Variants of a minibinder against the chaperone NapD

The target is the chaperone NapD from Ignavibacteriota, or possibly one domain of it.

Target sequence: MIIASMIVKVDEEKINDVVLELQKIPNVTTHGIYKKENIIVLVEAESNDQLRDLGRFINSTFDGVIGTYPTFVSADEEFEVARSN

Starting binder sequence: NKIIEKLQFMIRKQSDLLNSGDYELIRREFLIAKDLGGQESDKSEEVQIREALENIEAVKNAFKVLLAKLLQ

Computed backbone of the complex, before any changes:
């Protein structure tokens, strides 16, 4: 399992609609908007491939999405070790 | 609380990267993230890395604000 932060960049006119759509995805949480166009997102994924597929899904499915930009990706093993300490 | 633990973990890792001063580590992390995002850019790699670091800092700051509210 992987924990990632992402920015989903969206046309300003559409961004609130996209936030609502992202919130329906069970492994995704939204955490505010940066510089009017950038939705801050936390993702839990089973693999790098699942994370990549999610990005492609967001890019192709939601109107107004300019792009998805992972900002940090970490393996679940690192997260579990940090939790234990 | 899972969200608190996730935010603490992400903030720490983002801070470590931002404060590392290690260009090769930063570039490696950038390339991993870029590959996962799948977006192409006409900008130089240096500009793309600079923008990525700005995005990481913005995300970290947003997570810090949220974490502070949750921990009160």

All structures and binding outcomes here are computational predictions, not measured results.

1. The first variant changes L to D at position 36, in helix 2 of the starting binder, our initial reference. The leucine rests against target N48, L51 and V73. The modelled interaction gets weaker, and the mutation is dropped. Aspartate finds no steady partner, although binder F30 gains contact with target T71 and F72. A short, charged side chain probably suits this partly nonpolar patch poorly.

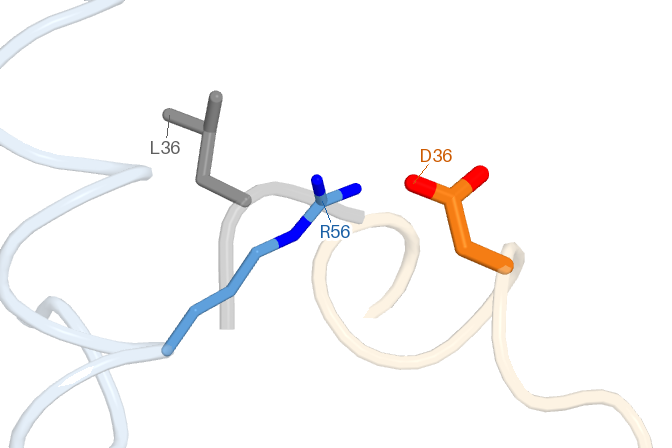
L to D at position 36 near target R56, with the old binder laid onto the new pose, the old side chain gray, the new one orange and the target blue. Each close-up shows one of several predicted models, with close polar atoms joined by dashes; a bond that most other predictions lack is treated as absent in the text.

2. Next is F to I at position 9, in helix 1, where the ring touches target S74, F79 and A82. Predicted affinity is about the same, and the reference stands. Isoleucine only grazes target F79, so the contacts do not explain why the change costs so little.

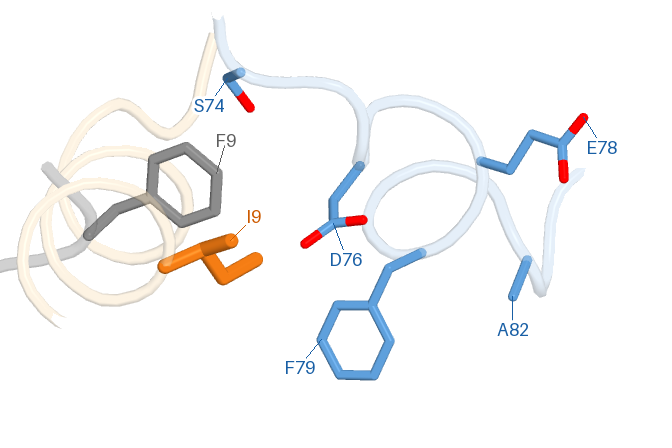
F to I at position 9, with target S74, F79 and A82.

3. In helix 3, N to V at position 55 replaces an asparagine lying against target I7. This variant comes out ahead in the prediction and becomes the reference. Valine touches target T71 instead. Elsewhere, binder I3 gains target T29 and H31, and binder L7 also reaches H31, while binder L36 and V59 lose target L51 and I7, respectively. A nonpolar side chain may be easier to bury here than an amide, though the wider rearrangement could also contribute.

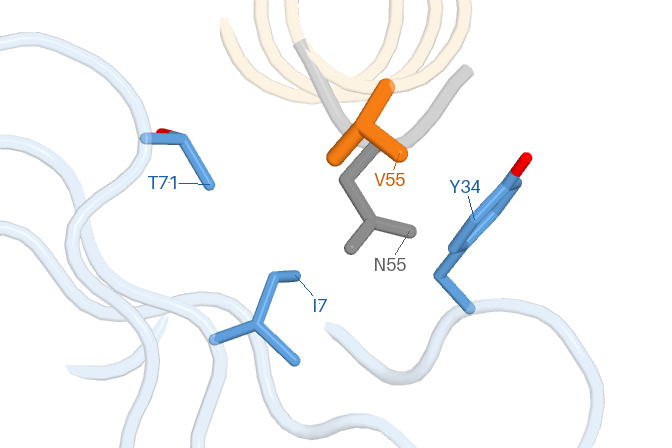
N to V at position 55, with target I7, Y34 and T71.

4. The neighboring mutation, I to T at position 56, alters a residue that sits on target T71. Predicted affinity decreases, so isoleucine stays. Threonine hardly reaches T71, suggesting that a smaller, more polar side chain cannot supply the same packing.

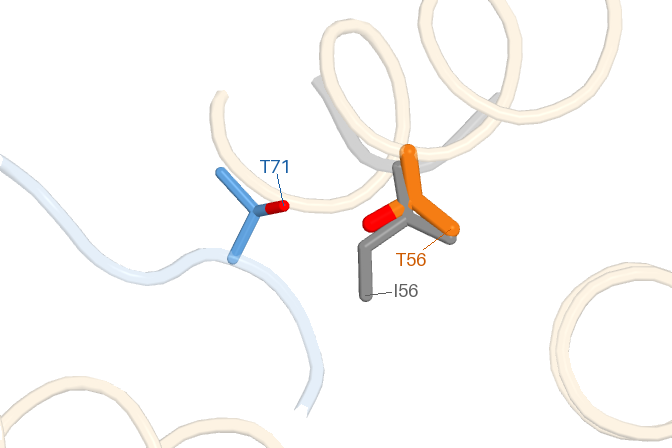
I to T at position 56, with target T71.

5. Helix 2 receives A to F at position 33, where alanine meets target P70 and T71. By the model, this variant is far less likely to bind, and it is set aside. Phenylalanine touches the same residues, but contacts change elsewhere: binder I3 loses target T29 and H31, for example, while binder V55 and V59 gain target I7. The bulky ring probably disturbs the seating of a helix that lies close to the target.

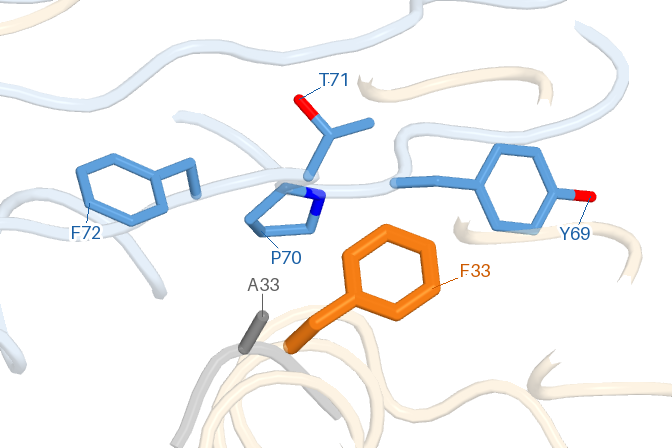
A to F at position 33, with target Y69, P70, T71 and F72.

6. Returning to helix 3, V to S at position 55 replaces the valine that touches target T71. The variant falls behind in the prediction, and valine is retained. Serine merely brushes target I7 and T71, and the contacts that binder I3 and L7 gained with valine disappear. As both asparagine and serine trail valine, the site seems to prefer a nonpolar side chain.

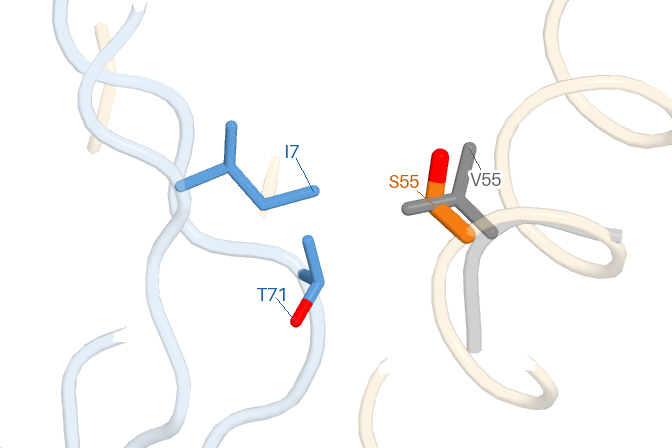
V to S at position 55, with target I7 and T71.

7. This variant makes L to I at position 36, where leucine now contacts target N48, R52 and V73. The modelled interaction gets much stronger, giving a new reference. Isoleucine keeps those partners and adds target L51 and P70, with other contacts gained and lost elsewhere. It is the same size as leucine but branches closer to the backbone, so shape probably matters here, along with the nonpolar character that aspartate lacks.

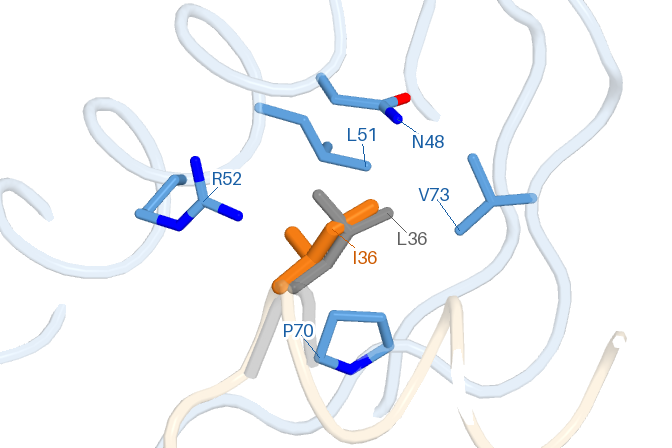
L to I at position 36, with target N48, L51, R52, P70 and V73.

8. In helix 1, E to L at position 5 replaces a glutamate that leans on target F79 and forms a salt bridge with target R83. The prediction is essentially unchanged, and glutamate stays. Leucine lies against both residues, so its packing may offset the loss of the charge pair.

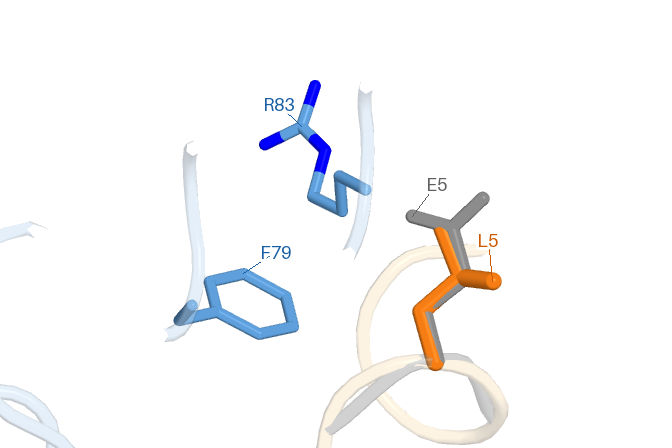
E to L at position 5, with target F79 and R83.

9. The mutation F to I at position 9 recurs on the current reference, where the ring contacts target I3, S74, E78, F79 and A82. Predicted affinity decreases sharply, and phenylalanine is kept. Isoleucine makes only a glancing contact with target D76. Binder E5 also loses target F79 and R83, and binder M10 loses target S5. Compared with variant 2, the ring has a broader set of partners to lose, which may explain why the same mutation now matters.

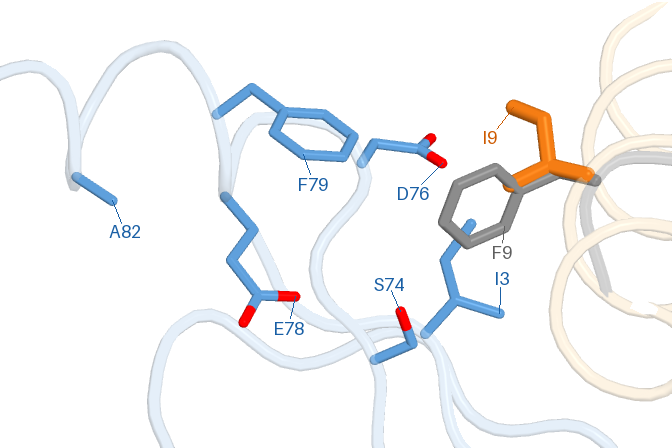
F to I at position 9, with target I3, S74, D76, E78, F79 and A82.

10. Within helix 3, A to P at position 58 changes a residue resting on target Y34. The variant comes out far behind in the prediction and is discarded. Proline still touches Y34, but the binder shifts its pose: its K6 trades a salt bridge with target E44 for one with D76, and its F9 loses target I3 and S74. Proline cannot donate a backbone hydrogen bond, so it likely distorts the helix.

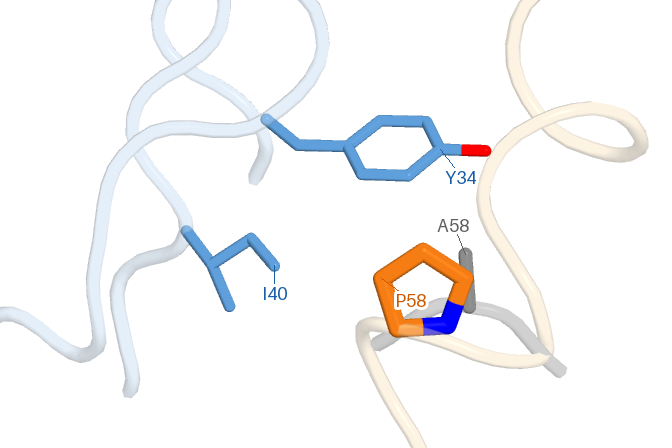
A to P at position 58, with target Y34 and I40.

11. Next comes K to H at position 6, in helix 1. The lysine touches target I3 and F79 and pairs with the charge of target E44. The modelled interaction holds about level, leaving the reference as it is. Histidine lies against the same residues, while binder K2 takes up a salt bridge with E44, possibly compensating.

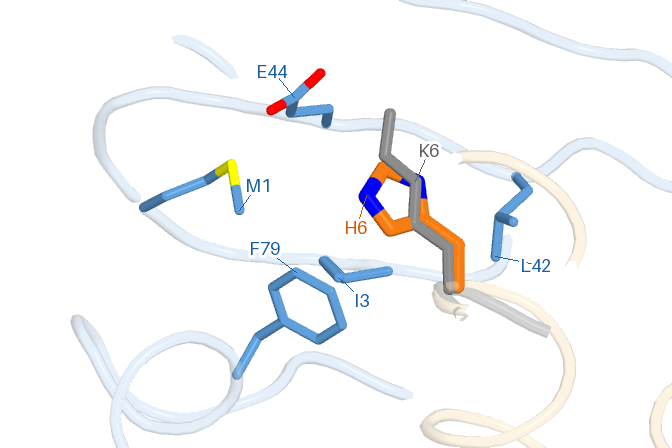
K to H at position 6, with target I3, E44 and F79.

12. Late in helix 3, L to S at position 66 replaces a leucine set against target H31. Predicted affinity increases, and this variant becomes the reference. Serine keeps the contact and adds a hydrogen bond to H31. Among other changes, binder L7 gains target H31 and L42, while binder M10 loses L42. A small hydroxyl group plausibly suits the polar histidine better than leucine does.

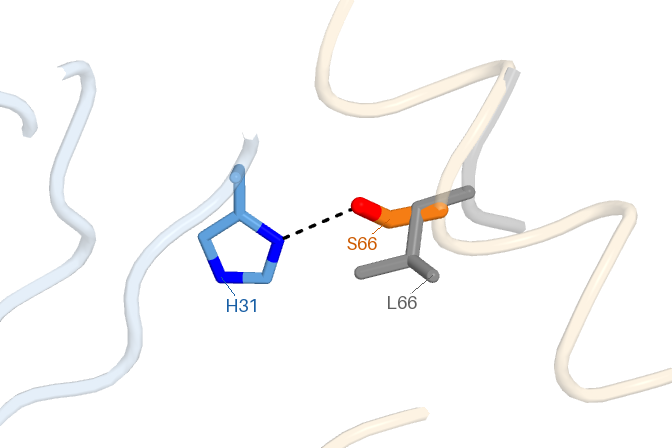
L to S at position 66, with target H31.

13. In the loop after helix 2, Q to W at position 39 changes a residue touching target Y69. By the model, the variant is about as likely to bind, and it is not carried forward. Tryptophan also touches Y69, and its extra bulk apparently finds nothing more to engage.

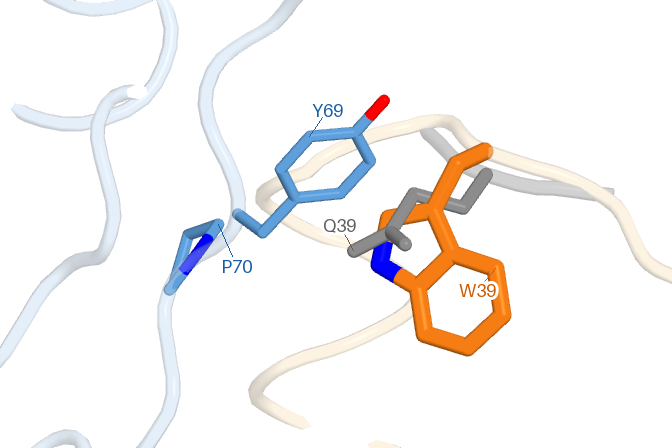
Q to W at position 39, with target Y69 and P70.

14. With K to M at position 6, the existing lysine contacts target I3, L42 and F79 and forms a salt bridge with target E44. Predicted affinity hardly moves, so lysine remains. Methionine keeps all these neighbors without the charge pair. Together with the histidine variant, this suggests that a positive charge is dispensable here if the packing is kept.

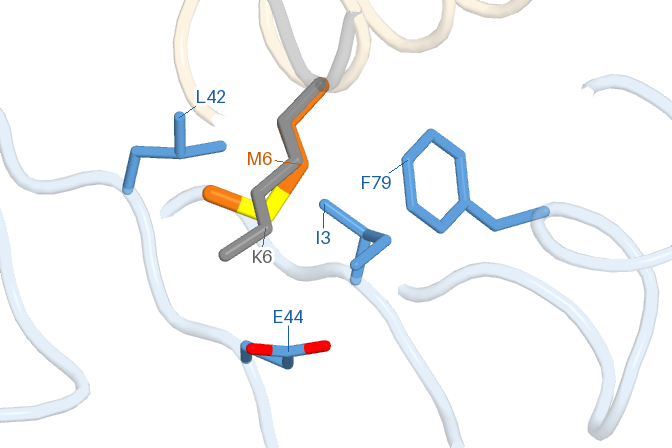
K to M at position 6, with target I3, L42, E44 and F79.

15. Back in the loop, Q to M at position 39 replaces the glutamine beside target Y69. The prediction is a near tie, and the reference stands. Methionine keeps that contact, while binder A33 loses target T71. Quite different side chains fare alike, so this position appears permissive.

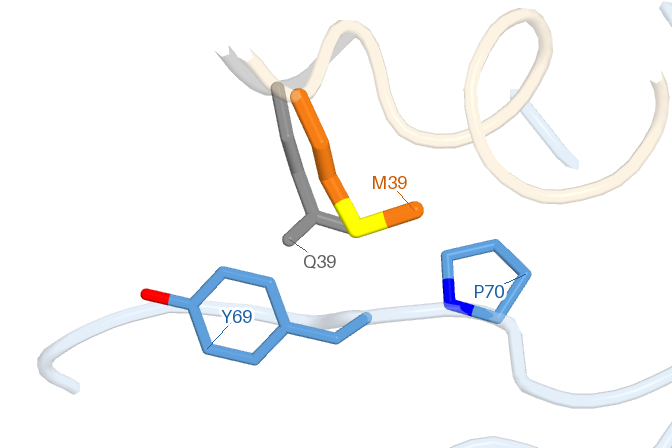
Q to M at position 39, with target Y69 and P70.

16. In helix 3, I to L at position 56 swaps the isoleucine on target T71 for its isomer. The modelled interaction is about as strong, and isoleucine is retained. Leucine still contacts T71, which binder A33 loses, while binder Q14 gains a hydrogen bond to target S5 and contact with target F72. Set beside threonine, this suggests that nonpolar bulk matters more here than branching.

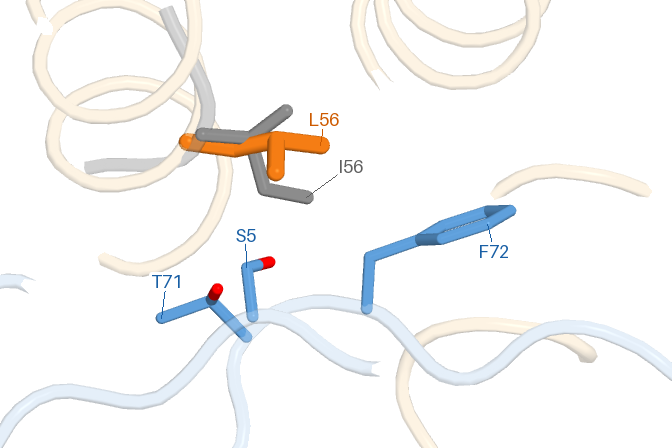
I to L at position 56, with target S5, T71 and F72.

The best design overall is variant 12, which combines N to V at position 55, L to I at position 36 and L to S at position 66. It comes out far ahead of the start in the prediction, and its interface is modelled with confidence.

Final binder sequence: NKIIEKLQFMIRKQSDLLNSGDYELIRREFLIAKDIGGQESDKSEEVQIREALEVIEAVKNAFKVSLAKLLQ

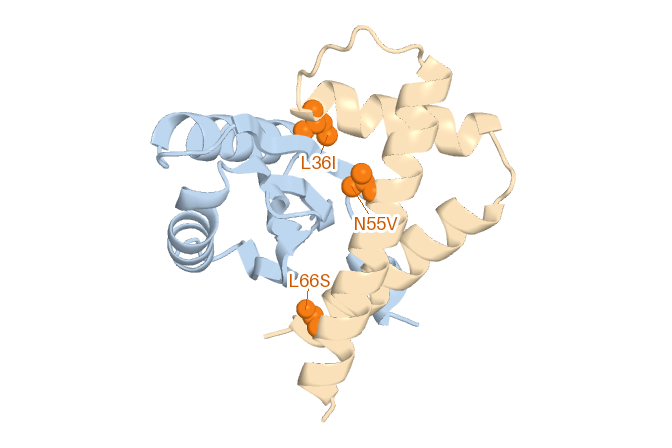
The final complex, with the target pale blue, the binder pale orange and the side chains that differ from the start as orange spheres.

Against this target, the predictions favor well-fitted nonpolar side chains: isoleucine at binder position 36 against target L51, P70 and V73, valine at 55 near target I7, and isoleucine or leucine at 56 on target T71. They also favor keeping phenylalanine at 9 beside target F79, and placing a small hydrogen-bonding residue, serine, at 66 beside target H31. Binder M10 and F63 lie across the target's strands, but no variant tests them. Binder positions 5, 6 and 39 tolerate the mutations tried, even those that remove a salt bridge.

The predictions disfavor aspartate at binder position 36 and small polar residues at 55 or 56. The largest predicted losses come from a bulky ring in place of alanine at 33, proline within the helix at 58, and removing the ring at 9 once it is broadly engaged.